The target was a bacterial pentapeptide repeat protein.

Target sequence: MNIPEILSRYAAGQRDFRNINLIAANLRSVNLSGADLSGADLRGANLTKANFSHVNLSKAVLTGANLTETNLTSANLSDIDLNNVNLNLARLNGTIMPNGISSSLISK

Starting minibinder sequence: SSKPMTPKDAAKIAIQRGKEGLSIEEIAEKLAKDFKEFLRKFKSPKELAKALQEEIKKMEFESPEDKKFLEKVAKKVAKQGKGSPFWKEVLQ

Folding the sequences together gives this model.
């Protein structure tokens, strides 16, 4: 499934994108708020300025992904390895972190 | 439950990072830094570079510029073994 197809299905109301392959995907500034991306492979993807609020990313692989300025408000990041993931200026209010604990940190 | 990363995946990541504005030097270094387990499959930076060059022959590129860019990245990767702390750690 390519990015135009994902965005078309999302616009049509689809939210189930579990285990999708998004390696190196250009998702800059896209809105996938509320999507289920659990188990997705996002290695090296560009998520800069994307709206991923309320996204389920549990068990996703984010190694090398760029989440600079990504909106992750209330997103679920449980069971993710955040090593080598760029989260600079990401919004993490209410985000469930890899240890399963909700974050109240505000991205600077 | 992710699949092991392949040379094709690394090539795609390199191209995307170039479109994000990273230099060839930064891309080559970050491949080594970010994807350590992938690198352990190769005995040297030259072996990774060779795998990327073989993948370049198979890939369909959106533009000739993407292909040329990836070729430059592969050449830079081939030279990284000297003085790179990330490759020293992997090759030890």
């Amino acid at each position: 499934m390519n990015i135009p197809e994902i965005l078309s299905r999302y616009a049509a109301g689809q939210r189930d994108f579990r285990n999708i392959n998004l390696i190196a995907a250009n998702l800059r500034s896209v809105n996938l708020s509320g999507a289920d991306l659990s188990g997705a492979d996002l290695r090296g993807a560009n998520l800069t300025k994307a709206n991923f609020s309320h996204v389920n990313l549990s068990k996703a692989v984010l190694t090398g992904a760029n989440l600079t300025e990504t909106n992750l408000t209330s997103a679920n990041l449980s069971d993710i390895d955040l090593n080598n993931v760029n989260l600079n200026l990401a919004r993490l209010n209410g985000t469930i972190m890899p240890n399963g604990i909700s974050s109240s940190l505000i991205s600077k | 439950s992710s699949k092991p990363m392949t040379p094709k995946d690394a090539a795609k990541i390199a191209i995307q990072r170039g479109k994000e504005g990273l230099s060839i030097e930064e891309i080559a270094e970050k491949l080594a830094k970010d994807f350590k387990e992938f690198l352990r499959k190769f005995k040297s930076p030259k072996e990774l570079a060779k795998a990327l060059q073989e993948e370049i022959k198979k890939m369909e590129f959106e533009s000739p510029e993407d292909k040329k860019f990836l070729e430059k990245v592969a050449k830079k990767v081939a030279k990284q073994g000297k003085g790179s702390p990330f490759w020293k750690e992997v090759l030890q």

All structures and binding outcomes described here were inferred by computation, not measured.

Round 1 made the substitution Q16M in the binder's first helix, where Q16 lay against target loop residues A24, N26 and N46. According to the prediction, Q16M made the binder better at holding the target. M16 rested on target N26 and N46. The glutamine had shown no hydrogen bond there, so a flexible nonpolar side chain of similar size may have covered the surface without the cost of taking an amide out of water. The variant became the incumbent, the design on which further substitutions were made.

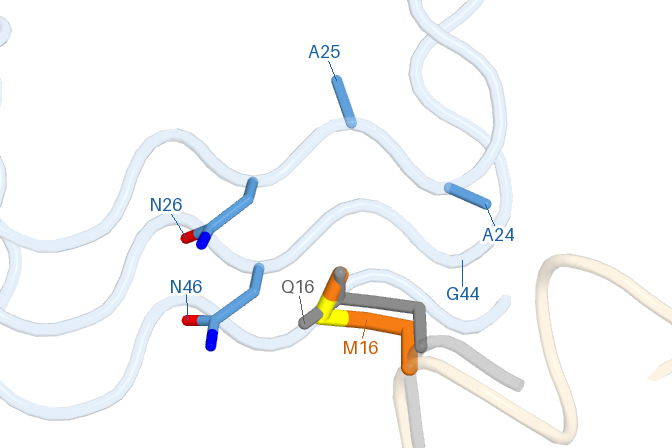
Q16M beside target A24, N26 and N46, with the old side chain in gray, the new one in orange and target residues in blue. In every panel, a dashed line is a polar contact in that particular model; some don't hold up in repeat predictions, and the text doesn't count them.

Round 2 tried R17K at the next position. R17 had touched target G44 and hydrogen-bonded to the backbones of target G44 and G64. Against the incumbent, R17K likely won on binding. K17 still touched G44 and kept the bond to G64. Elsewhere, binder K30 reached target G64, and binder E20 lost a hydrogen bond to target N46. Glycines leave their backbone accessible, and lysine's compact amine may have fitted it more easily than arginine's broad tip. R17K was carried forward.

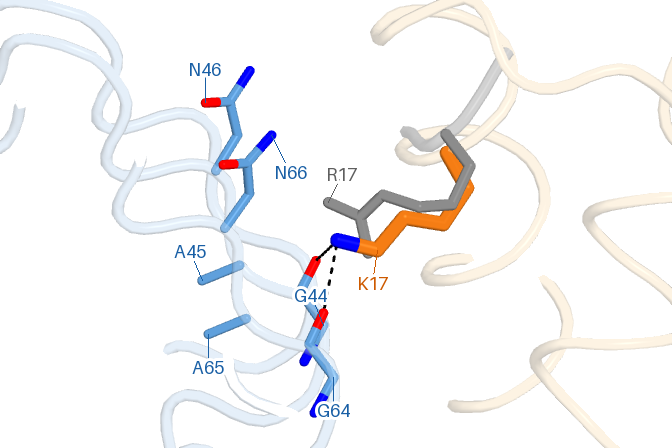
R17K near target G44, N46, G64 and N66.

Round 3 combined D34E and G83S. D34, in the binder's second helix, touched target N84, while binder G83 sat in a loop with no lasting target contact. The variant came out at predicted affinity parity. E34 still met N84 and S83 stayed off the interface, suggesting that the N84 contact had room for a longer acid. Neither substitution was kept.

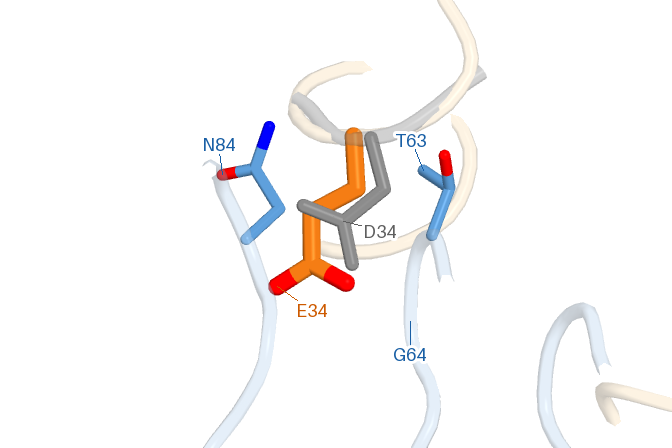
D34E with target T63, G64 and N84.

Round 4 tested E20Q in the first helix. E20 lay against target N46 and N66 and hydrogen-bonded to N66. By the prediction, E20Q left the binder worse at holding the target. Q20 kept the N46 contact and the hydrogen bond but no longer nestled against N66. Binder K17 also lost its packing against target G44, as did binder K30 against target G64. A carboxylate accepts hydrogen bonds well from asparagine, and its charge may also have helped position these lysines. The incumbent kept E20.

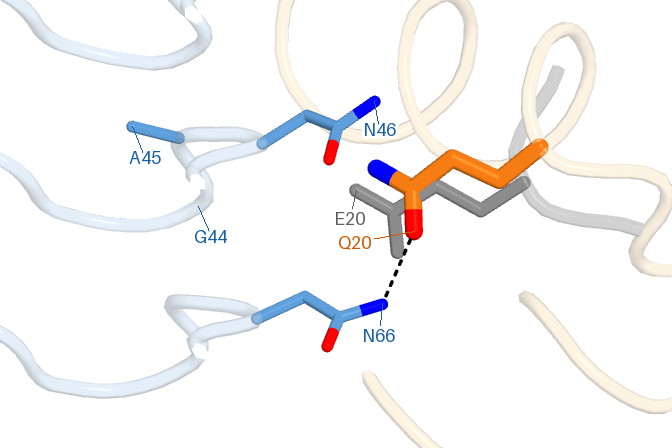
E20Q beside target N46 and N66.

Round 5 paired K3W with E20Q. K3, in the binder's N-terminal loop, made a backbone hydrogen bond to target R43, and E20 engaged target N46 and N66. Against the incumbent, the pair likely lost heavily on binding. W3 preserved the backbone bond, but Q20 retained only its N46 contact, and the same lysine contacts disappeared as in round 4. The setback was larger than with E20Q alone, so the tryptophan probably added a cost, though its own contacts did not show why. Both were discarded.

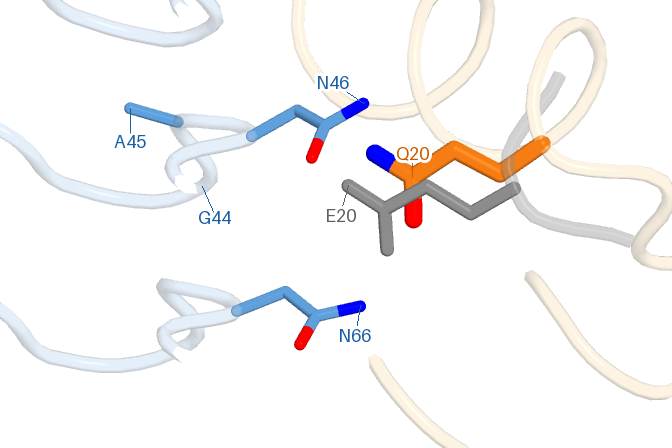
E20Q in the K3W and E20Q variant, with target G44, A45, N46 and N66.

Round 6 put I13W together with E20Q. I13, in the first helix, sat among target I23, R43 and G44, while E20 met target N46 and N66. The variant gave a large predicted affinity loss. The binder could not be placed reliably on the target, so there were no new contacts to read. An indole may have been too bulky for the space that isoleucine filled, although E20Q was already unfavorable by itself. The incumbent stood.

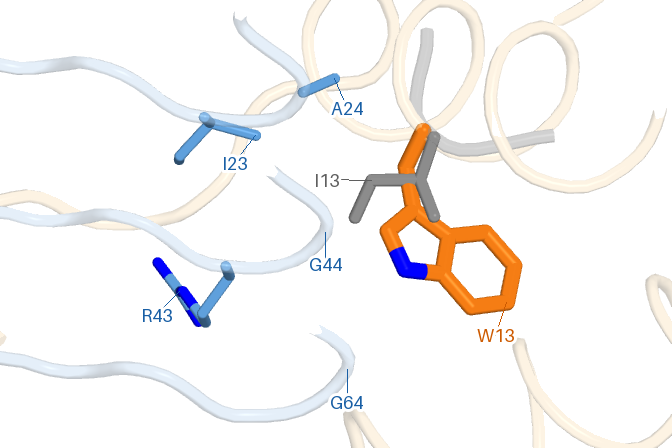
I13W among target I23, A24, R43 and G44.

Round 7 made D34N, removing the charge from the binder residue that touched target N84. According to the prediction, the binder was no better or worse at holding the target. N34 touched target T63 as well as N84, while binder K30 came away from target G64. The negative charge at position 34 thus appeared dispensable. D34N was not adopted.

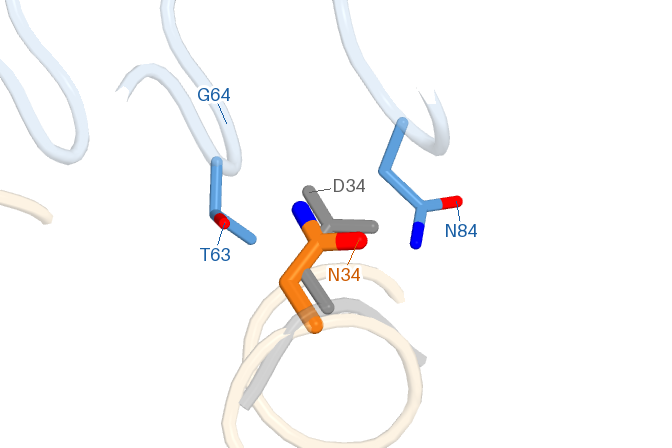
D34N next to target T63, G64 and N84.

Round 8 introduced M5E in the N-terminal loop, where M5 only grazed target R43. Set against the incumbent, M5E likely lost on binding by a wide margin. No dependable bound arrangement emerged, even though an acid near an arginine could in principle form a salt bridge. The faint original contact did not explain so large an effect. Methionine may have helped settle the loop against the binder's body, a job poorly suited to a charged group. M5 stayed.

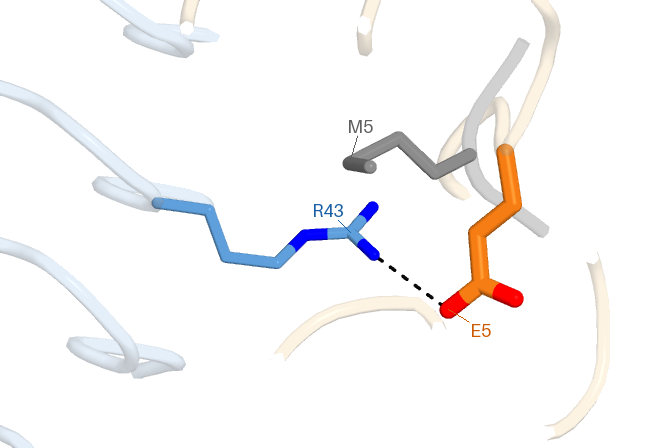
M5E and target R43.

Round 9 combined S2P and D34S. Binder S2, in the N-terminal loop, brushed target V61, and D34 rested on target N84. The result was parity in predicted affinity. P2 sat more fully on V61, S34 kept the N84 contact, and binder K30 left target G64. Position 34 again seemed tolerant, although opposing effects of the two substitutions could not be excluded. The incumbent was unchanged.

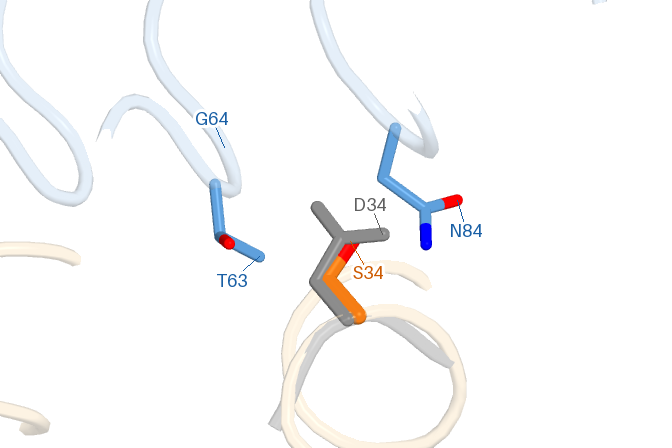
D34S alongside target T63, G64 and N84.

Round 10 tried M16W, replacing the methionine that lay on target N26 and N46. The prediction had M16W making the binder much worse at holding the target. W16 touched N26 and hydrogen-bonded to the backbone of target A24, which binder K12 and I13 now also contacted. However, binder I13, K17 and E20 lost their packing against target I23, G44 and N46, respectively. The large ring probably shifted the first helix, at a cost that the new hydrogen bond could not repay. M16 was retained.

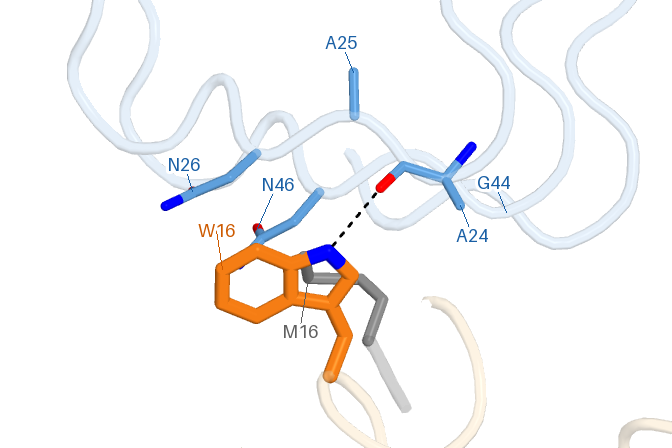
M16W with target A24, N26 and N46.

Round 11 made K30R and F35A. In the incumbent, K30 of the second helix touched target G64, and F35, in the following loop, lay against target R43 and T63. This pair likely lost to the incumbent on binding, and by a great deal. Neither R30 nor A35 kept a persistent hold on the target. Binder D34 left target N84, while binder M5 settled onto target R43. Removing the aromatic ring was a plausible cause, but this round could not separate it from K30R. Both were dropped.

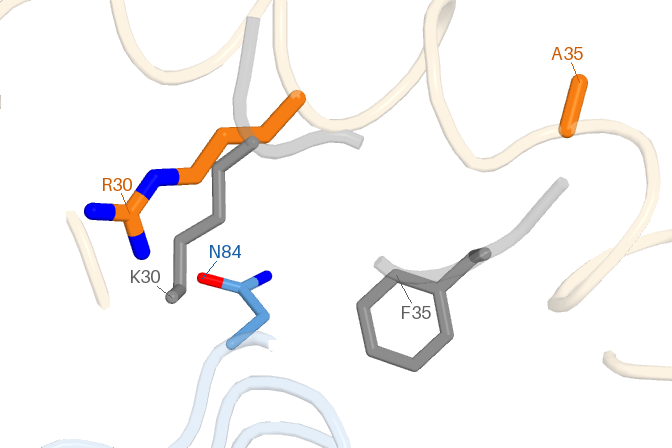
F35A and K30R with target N84, the old binder superimposed on the new pose.

Round 12 introduced K3Y and K33Y. K3 had its backbone hydrogen bond to target R43, and K33, in the second helix, only skimmed target N84. The variant showed a predicted affinity loss. Y3 kept the backbone bond and Y33 remained marginal, so the contacts offered no explanation. Losing two positive charges or adding two rings might have mattered. Neither tyrosine was kept.

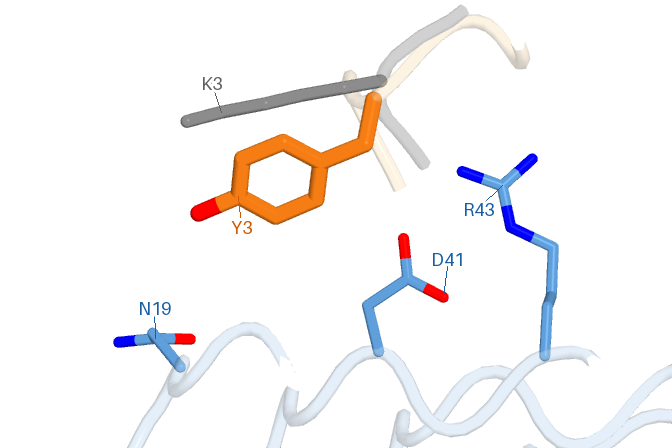
K3Y near target N19, D41 and R43.

Round 13 tested I24P in the binder's second helix and F86M in its sixth. Neither original residue was in regular contact with the target. According to the prediction, the pair made the binder better at holding the target. P24 and M86 were also off the interface, and binder K30 lost its contact with target G64, so the contacts did not account for the gain. Proline can suit the start of a helix and methionine can adapt to internal packing, so an effect through the binder's fold was conceivable. Both entered the incumbent, with their separate contributions unknown.

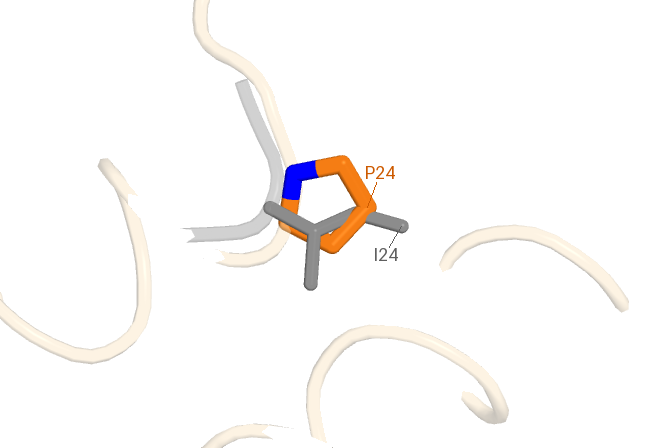
I24P in the binder, with no target residue near enough to be drawn.

Round 14 made M5D at the loop position that lightly touched target R43. Against the incumbent, M5D likely lost badly on binding. As with M5E, the binder found no trustworthy placement. Two acids of different length had now behaved alike, which pointed to the negative charge or the loss of methionine's nonpolar bulk more than to reach. The substitution was rejected.

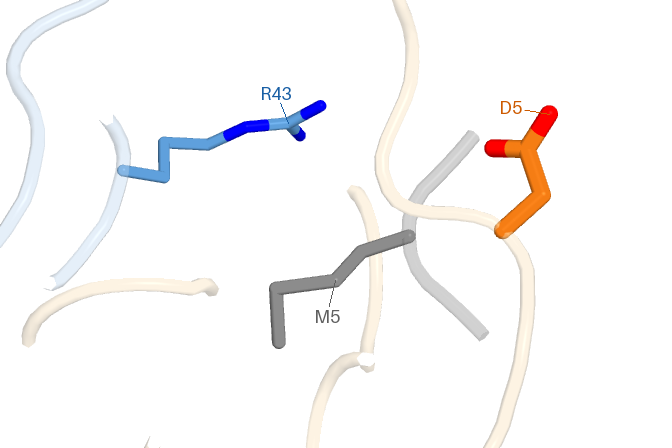
M5D and target R43.

Round 15 tried F35T alone, replacing the ring that rested on target R43 and T63. The variant brought a large loss in predicted affinity. T35 made no sustained target contact, and new hydrogen bonds from binder E20 to target N46 and from binder D34 to target N84 did not compensate. In line with round 11, a small side chain seemed unable to span the surface that phenylalanine covered. F35 remained.

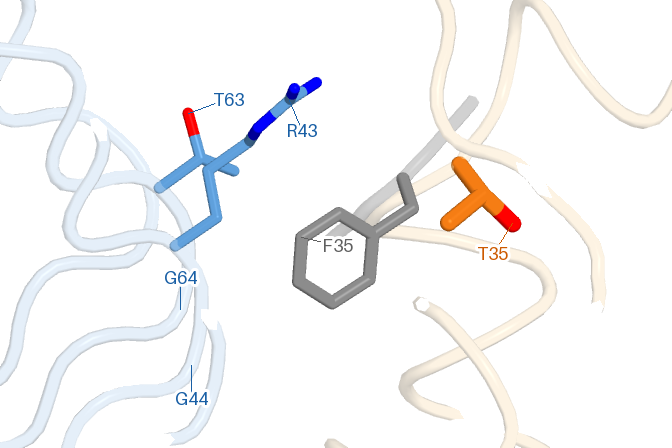
F35T facing target R43, G44, T63 and G64.

Round 16 combined K3R and L48F. K3 made the backbone hydrogen bond to target R43, while L48, in the binder's fourth helix, had no stable target contact. By the prediction, these substitutions improved the binder's hold on the target. R3 kept the backbone bond, despite bringing its positive charge close to that of R43, and F48 stayed off the interface. No new favorable contact explained the gain. Arginines can stack despite their like charges, and phenylalanine might have filled the binder's interior better, but neither substitution was tested alone. Both were carried forward.

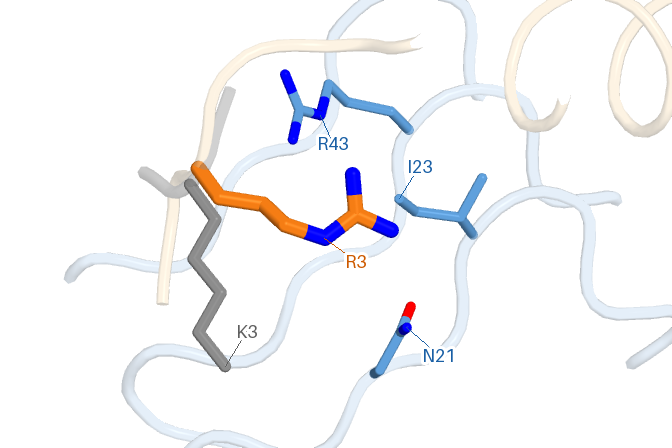
K3R beside target N21, I23 and R43.

Round 17 made I27T in the second helix and K72E in the fifth, at binder positions with no consistent target contact. Against the incumbent, the pair likely tied on binding. Neither new residue engaged the target, and binder K17 lost its packing against target G44, apparently at little net cost. The substitutions were not kept.

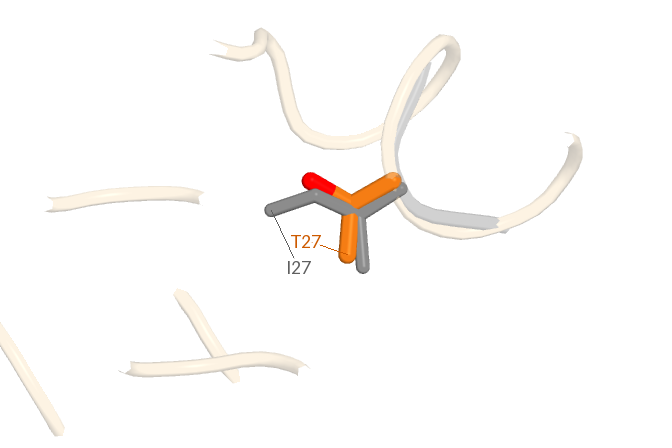
I27T in the binder, with no target residue within drawing distance.

The best design overall was the incumbent from round 16, carrying K3R, Q16M, R17K, I24P, L48F and F86M. Its predicted binding was far better than that of the starting design, and its interface was modelled with confidence.

Final sequence: SSRPMTPKDAAKIAIMKGKEGLSPEEIAEKLAKDFKEFLRKFKSPKEFAKALQEEIKKMEFESPEDKKFLEKVAKKVAKQGKGSPMWKEVLQ

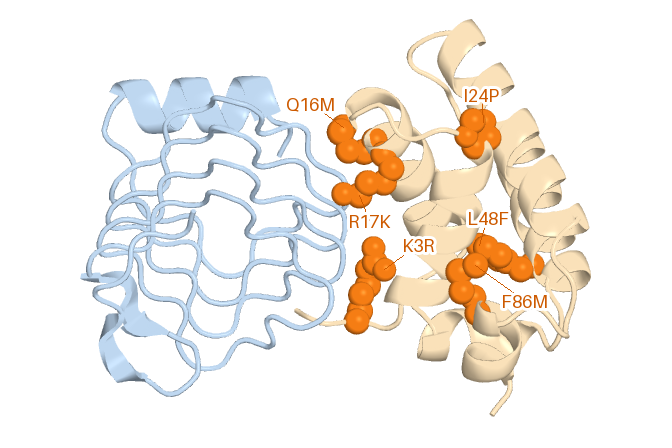
The final complex, with the target in pale blue, the binder in pale orange and the side chains that differ from the start as orange spheres.

Taken together, the predictions favored a binder that laid its first helix across target loops rich in asparagine and glycine. That helix did best with a compact hydrophobic I13 against target I23, R43 and G44, and a flexible nonpolar M16 over target A24, N26 and N46. Its preferred polar residues were K17, donating a hydrogen bond to the backbone of target G64, and an acidic E20 at target N46 and N66. Binder D9 also touched target I23 but was never varied.

Outside that helix, the predictions favored an aromatic F35 on target R43 and T63, and methionine at binder position 5. Binder position 3 kept its backbone bond to target R43 with every side chain tried, though the better variants had a basic residue there. Binder position 34, next to target N84, accepted several polar side chains. The changes away from the interface appeared only in paired substitutions, so none earned individual credit. The predictions argued against an acid at binder position 5, tryptophan at 16, a neutral amide at 20 and a small residue at 35, and, less certainly because other substitutions came with them, against tryptophan at 13 and aromatic residues at 3.